Fitting an antibody to a helical patch on a cytochrome c oxidase subunit

A surface that mixes hydrophobic side chains, polar groups and charges of both signs poses a difficult chemical problem. A binder gains by covering the hydrophobic parts, but in doing so it strips water from their polar neighbours, which then need new partners. Our site is such a patch, formed by helices and a short loop on a cytochrome c oxidase subunit from Pentapetalae.

The target sequence is: MAEIELKTAPADFRFPTTNQTRHCFTRYIEFHRCLAAKGEESVDCAKFAKYYRSLCPGEWVERWNEQRENGSFPGPL

The starting binder is an antibody Fv: VH: QVQLQQSGAELVKPGASVKISCKASGVTFTDYVYNWVKQRPGKGLEWIGQIFIKDDVINYNGKFKGKATLTADKSSSTAYMQLSSLSSEDSAVYFCAREDADLGPGNMAYWGQGTSVTVSS VL: DIQMTQTTSSLSASLGDRVTISCRASQDLKNYVNWYQQKPDGTVKLLIYYASKLASGVPSRFSGSGSGTDYSLTISNLEQEDIATYFCQQVYSATITFGGGTKLEIK

Predicted structure:
């Protein structure tokens, strides 16, 4: 298997090729699942937000936000 | 009170390696992202990479892949950067910087004092 | 990589002046821009994050603005302690890049 370093997000986050991609996608999902369970204004979900906010490129977050809004988000939400 | 204390200046020969330390105090070390930044004399800032121990994330600027290696030691609350195969282009000041959790990606809210590395024959 | 350009490398102004430092990106950053101050002794400080939000402890005479590809840092009522080099930074891409810096001197 060829070892590939990726510096940008892969096109399909369901199959991450880096630890950053995997953890960003997972932490983003955790946050939005937490909001769904506890309400959009819950402060209890803040810990999940801090993990993806500090590590995840703006490009990935903006793409995921758009995908959630239009129903095409590839993760389990 | 957050403080980042970096190791002292290094004078090294071409072809050698150097390892710079960045000791964090006042916070839980594993909860934060630590970045490394290069500044050559009279030049701007170049991002080298980042490390987040809690989730085993280490990211590099591709220009520094193979040049820089980021590690950390939880027990001493210290981040490390090793630079290998040194040449004159590696002569610079190197900073570590910790992100704040609430300010978005790559926010370098807390900076170490810098470590000068001079590569000379 | 996203290129960040600060076309003004050096700038002189008088105490009390209003100074604006510009930064242009090679693509839309959607406000994922931070600003830093590096004092002559080498110490670095975060001033602005997310294009316009003021970091904790930063005097209110500093402000950030812009959108898309064009961003600015403004210092109102310039003080002696503002002698420094100012850097913009994009955090939109996974590869973080900085502008080349603008050195501010007081005349």

The structures and binding outcomes here are all predictions, with no affinity measurements behind them. Numbering runs sequentially along each chain. Binder residues carry the prefix VH or VL, and residues without one belong to the target. Each trial modifies the best design so far, called the reference, and is judged against it.

Trial 1, VH N59->M, is expected to reduce affinity. In the reference, this CDR-H2 asparagine lies against target Q20 and hydrogen bonds to it. Methionine is longer and lacks the amide, so losing that bond is a plausible cause. The variant cannot be placed reliably on the target, however, and its contacts are unknown.

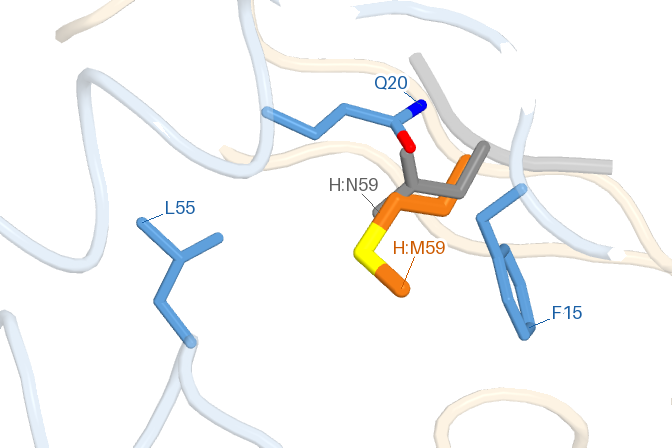
VH N59->M is shown with the old side chain in gray, the new one in orange, and target F15, Q20 and L55 in blue. Throughout, dashed lines are the polar contacts of just the one model drawn; the text goes by what most predictions agree on, which may be fewer bonds.

Trial 2 makes VL Y92->T + VL T95->S, and the pair is expected to hurt. In CDR-L3, VL Y92 rests on target G58 and E59 and forms backbone-to-backbone hydrogen bonds with them, while VL T95 has no lasting contact. Threonine has the same backbone groups but offers much less surface than a ring. That may matter, although the new binding geometry is uncertain and neither substitution is tested alone.

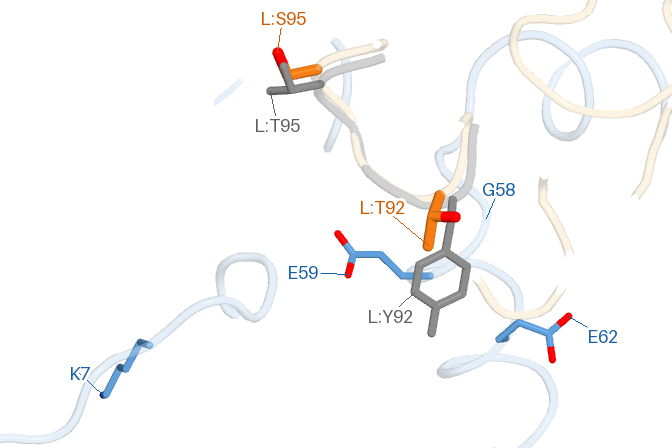
VL Y92->T + VL T95->S appears with target K7, G58, E59 and E62.

In trial 3, VH D55->T + VH G104->V is expected to reduce affinity sharply. VH D55, in CDR-H2, sits against target H23 and forms a salt bridge with R27, which neutral threonine cannot reproduce. VH G104, in CDR-H3, only grazes R53 and S54, but valine there could crowd the target or restrict the loop. Without a dependable model of the complex, both explanations stay open.

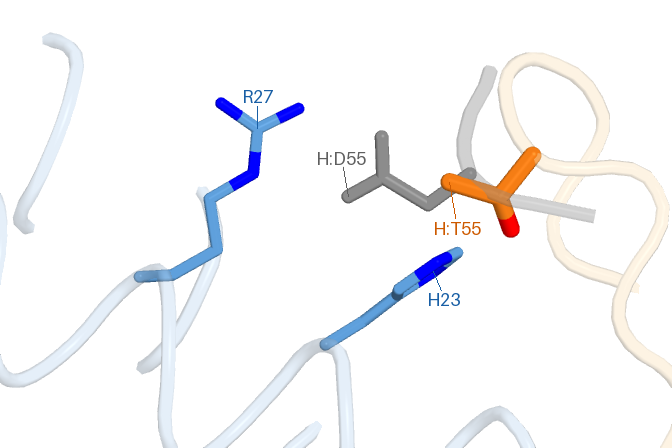
VH D55->T is laid onto the reference pose beside target H23 and R27.

Trial 4, VH Q50->E + VL Y92->H, is expected to hurt badly. VH Q50, in CDR-H2, touches target L55, so glutamate would bring a charge up to a hydrophobic side chain. Histidine would put a smaller, more polar ring over G58 and E59. Either could be costly, but we can reason only from the old contacts because the variant's placement is unresolved.

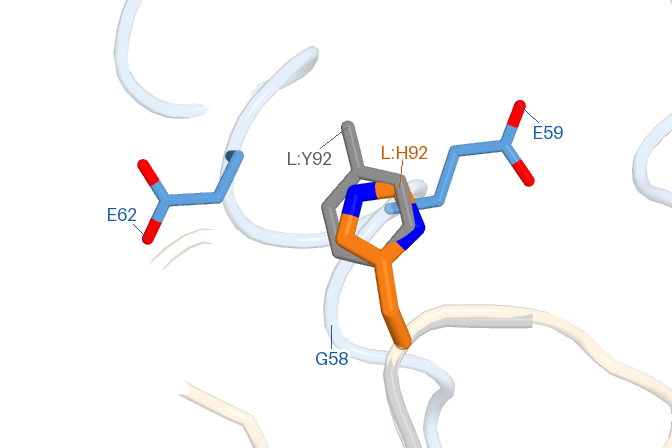
VL Y92->H is superimposed on the reference pose with target G58, E59 and E62.

With VH V57->F, trial 5 is expected to reduce affinity. This CDR-H2 valine nestles among target N19, Q20, H23 and L55. Phenylalanine is also hydrophobic but much larger, and it may simply not fit. No trustworthy structure of the variant is available to confirm crowding.

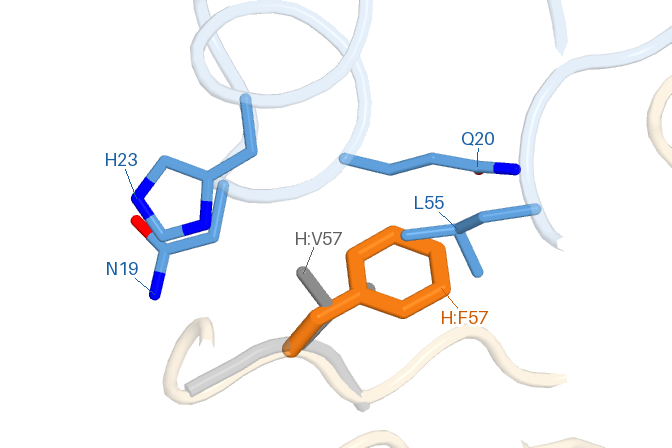
VH V57->F is laid onto the reference pose among target N19, Q20, H23 and L55.

Trial 6 combines VH D55->T + VL Y92->H and is expected to reduce affinity greatly. It removes the charge that pairs with target R27 and alters the ring over G58 and E59, and the new contacts again cannot be determined. Both substitutions have now fared poorly with different partners, which casts suspicion on each without separating their effects. The starting design remains the reference.

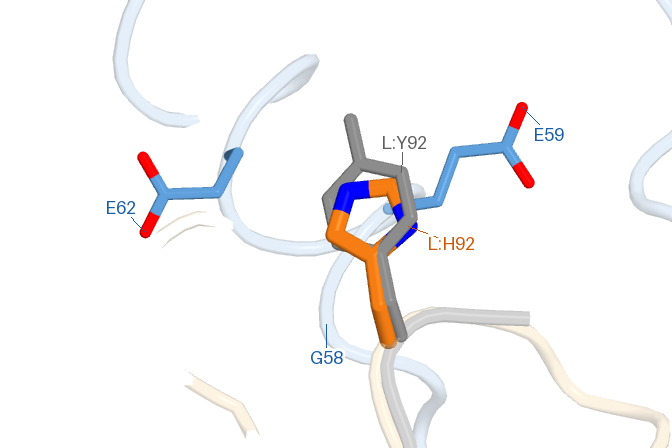
VL Y92->H is overlaid on the reference pose next to target G58, E59 and E62.

Trial 7, VH E99->Q, is expected to enhance affinity. The CDR-H3 glutamate only brushes target S54, whereas glutamine hydrogen bonds to its backbone. The two side chains are nearly the same size, but an amide can donate a hydrogen bond to a backbone carbonyl and a carboxylate cannot. This probably explains the gain, which comes even though VL A94 loses contact with P57. The variant becomes the reference.

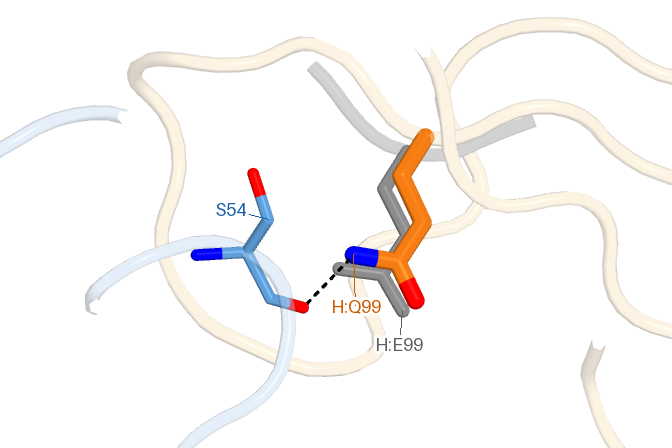
VH E99->Q is shown beside target S54.

In trial 8, VH V33->T is expected to help greatly. The CDR-H1 valine lies against target S54 and L55, and threonine trades that packing for a hydrogen bond to the S54 backbone. Its neighbours adjust: VH Q99 moves its hydrogen bond from the backbone of S54 to that of R53, VH F52 shifts away from H23 toward Y51 and S54, and VH P105 leaves C56.

Threonine keeps valine's branched shape while replacing a methyl with a hydroxyl. The likely benefit is that the target backbone now finds partners at R53 and S54 together. The new reference carries VH T33 and VH Q99.

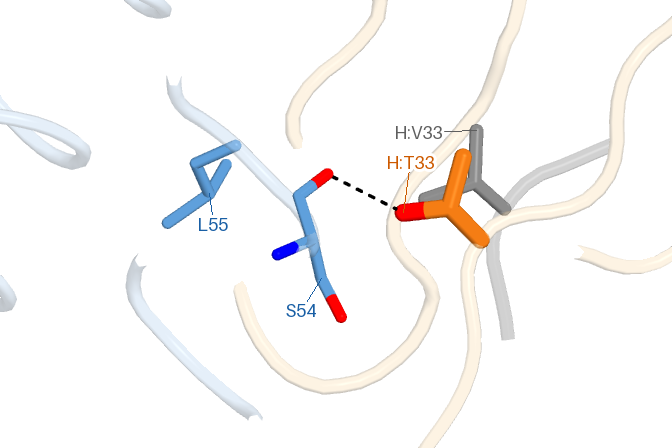
VH V33->T appears with target S54 and L55.

Trial 9 makes VH V57->H, which is expected to hurt. Histidine touches target N19, Q20, H23 and L55 just as valine does, so the contacts alone do not explain the result. Since phenylalanine also fares worse here, a reasonable inference is that the space suits a compact side chain better than a ring.

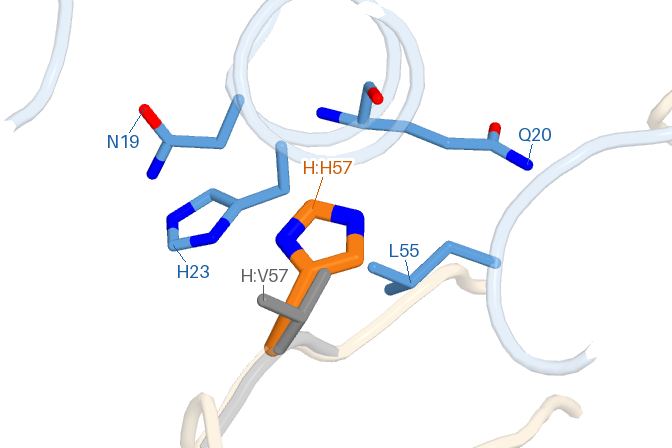
VH V57->H is drawn among target N19, Q20, H23 and L55.

Trial 10, VH F52->D + VL Y92->W, is expected to reduce affinity. The CDR-H2 phenylalanine covers target Y51, S54 and L55. Aspartate hydrogen bonds to S54 and still touches L55, but gives up Y51. Tryptophan preserves the tyrosine's packing and backbone bonds at G58 and E59 and also reaches E62. Elsewhere, VH Q99 loses its bond to R53, and VH K54 comes near the similarly charged R27. These costs appear to outweigh the new contacts, though tryptophan's own effect is unknown.

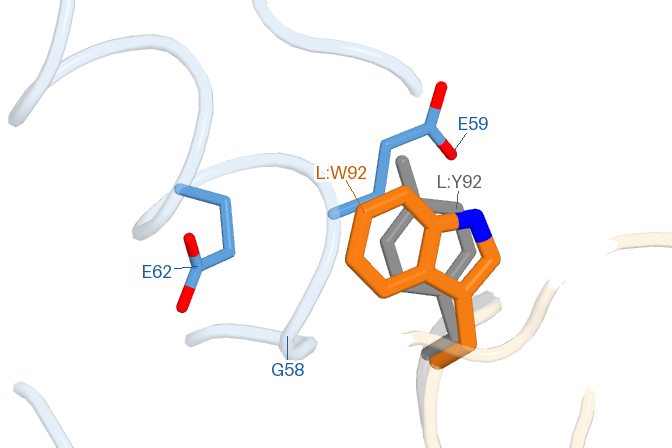
VL Y92->W is shown with target G58, E59 and E62.

In trial 11, VH F52->L + VL Y32->W is expected to hurt severely. Leucine retains only target L55 from the phenylalanine's contacts. In CDR-L1, tryptophan keeps the tyrosine's contact with G58 and a hydrogen bond to E62, but no longer packs against E62. VH K54 gains a hydrogen bond to Y51, while VH Q99 again loses its bond to R53. The two trials that replace VH F52 suggest that its broad ring supports the surrounding interface, although each includes a second substitution.

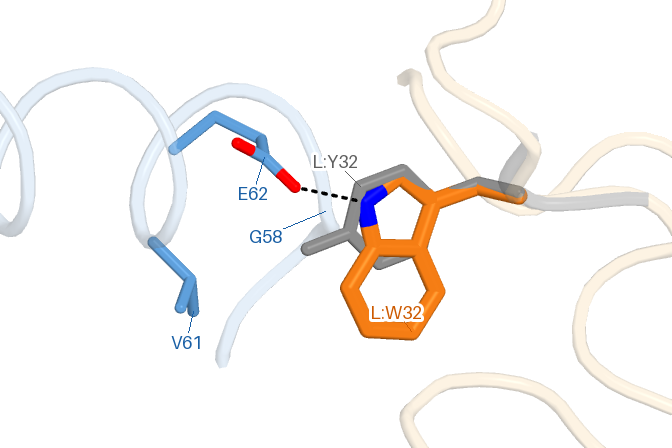
VL Y32->W appears beside target G58, V61 and E62.

Trial 12, VH P105->G, is expected to leave affinity about the same. In the current reference this CDR-H3 proline rests on target P57, while glycine makes only glancing contact with R53. The proline's contact apparently contributes little, or the more flexible loop compensates for its loss. The reference keeps proline.

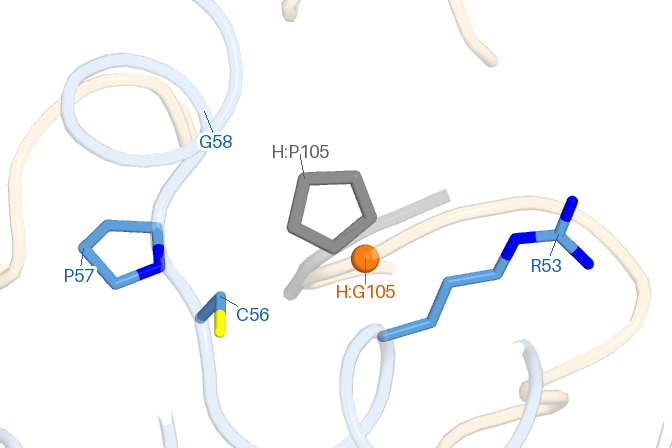
VH P105->G is drawn with target R53, C56, P57 and G58.

For trial 13, VH Y32->W, predicted affinity is essentially unchanged. Neither ring makes a sustained contact with the target from this CDR-H1 position, so the extra aromatic surface presumably goes unused. The substitution is not carried forward.

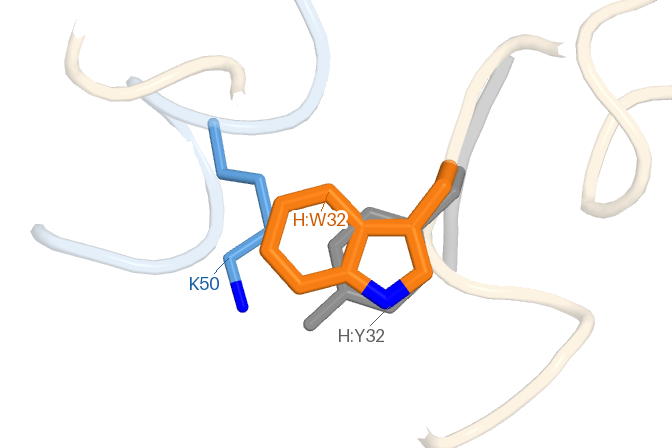
VH Y32->W is shown with target K50.

Trial 14 pairs VH D55->N + VL Y32->R and is expected to reduce affinity. Asparagine stays against target H23 but loses the salt bridge to R27. Arginine maintains the packing at G58 and E62 and replaces the hydrogen bond to E62 with a salt bridge. VL K30 also gains a salt bridge to E66, and VH P105 moves from P57 to R53. Ion pairs vary in value with their surroundings, and these new ones may not repay the loss at R27. That reading fits trials 3 and 6, but the arginine could carry its own cost.

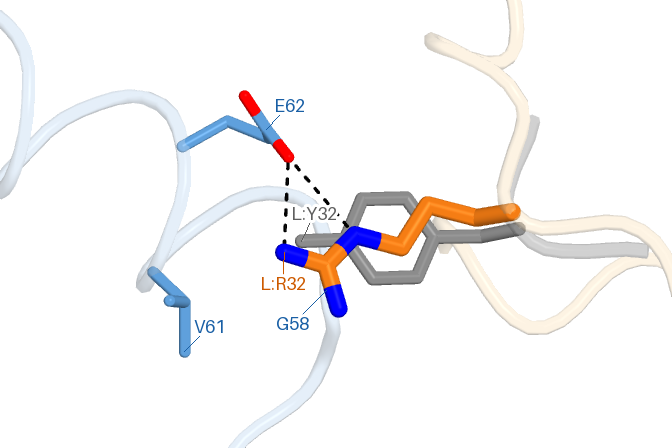
VL Y32->R is drawn beside target G58, V61 and E62.

In trial 15, VH T33->G + VH A101->P is expected to hurt. Glycine loses threonine's hydrogen bond to the target S54 backbone. In CDR-H3, alanine's packing against K50 gives way to faint proline contacts with K50 and S54. VH Q99 switches its bond from the R53 backbone back to S54 and lies against that residue, while VH F52 and VH K54 both lose Y51. Undoing the arrangement from trial 8 is a plausible cause, though proline may also distort its loop.

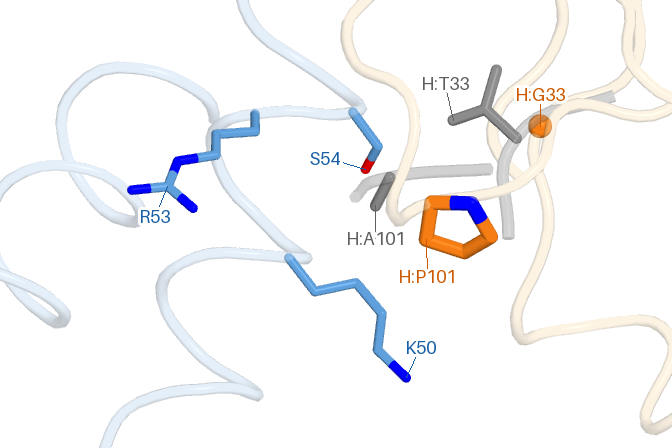
VH T33->G + VH A101->P appears with target K50, R53 and S54.

Trial 16, VH N59->S + VH P105->V, is expected to enhance affinity. Serine gives up asparagine's packing against target Q20 but keeps a hydrogen bond to it, a role that methionine in trial 1 is poorly equipped to fill. Where proline touches just P57, valine spreads across R53, C56 and P57. VH V57 loses contact with N19. Broader packing with a preserved polar bond may explain the gain, but neither substitution can be credited alone. Both enter the reference.

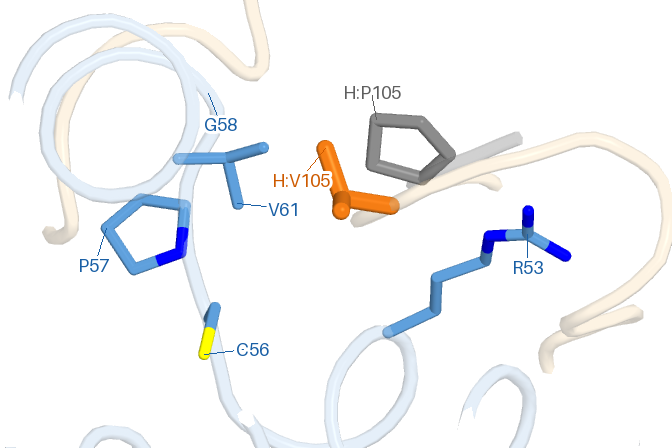
VH P105->V is shown with target R53, C56, P57, G58 and V61.

The best design overall therefore carries VH V33->T + VH N59->S + VH E99->Q + VH P105->V. Together these substitutions are expected to enhance affinity greatly over the start, and the interface is modelled with confidence.

Its sequence is: VH: QVQLQQSGAELVKPGASVKISCKASGVTFTDYTYNWVKQRPGKGLEWIGQIFIKDDVISYNGKFKGKATLTADKSSSTAYMQLSSLSSEDSAVYFCARQDADLGVGNMAYWGQGTSVTVSS VL: DIQMTQTTSSLSASLGDRVTISCRASQDLKNYVNWYQQKPDGTVKLLIYYASKLASGVPSRFSGSGSGTDYSLTISNLEQEDIATYFCQQVYSATITFGGGTKLEIK

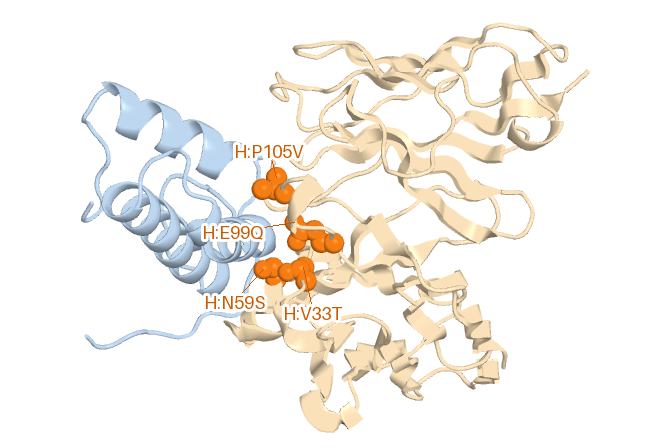
The whole final complex shows the target in pale blue, the binder in pale orange, and the side chains that differ from the start as orange spheres.

What the predictions favor most clearly is a pair of neutral hydrogen bond donors facing the target backbone: threonine at VH 33 for S54 and glutamine at VH 99 for R53. Each is supported by a single substitution, as is keeping a compact valine at VH 57 against Q20, H23 and L55.

With less certainty, because the evidence comes mostly from pairs, they favor an aromatic ring at VH 52 over Y51, S54 and L55, an acid at VH 55 opposite R27, a small polar side chain at VH 59 for Q20, and valine at VH 105 against R53, C56 and P57. VL Y32 and VL Y92 cover G58, E59 and E62 between them, with the backbones of VL V91 and VL Y92 supplying further hydrogen bonds.

The predictions discourage rings at VH 57 and methionine at VH 59. More tentatively, they discourage removing the ring at VH 52, the charge at VH 55 or the hydroxyl at VH 33, placing an acid beside L55 at VH 50, and shrinking VL Y92. The binder they favor keeps the target's hydrophobic surface covered while giving the adjoining backbone well-fitted polar partners.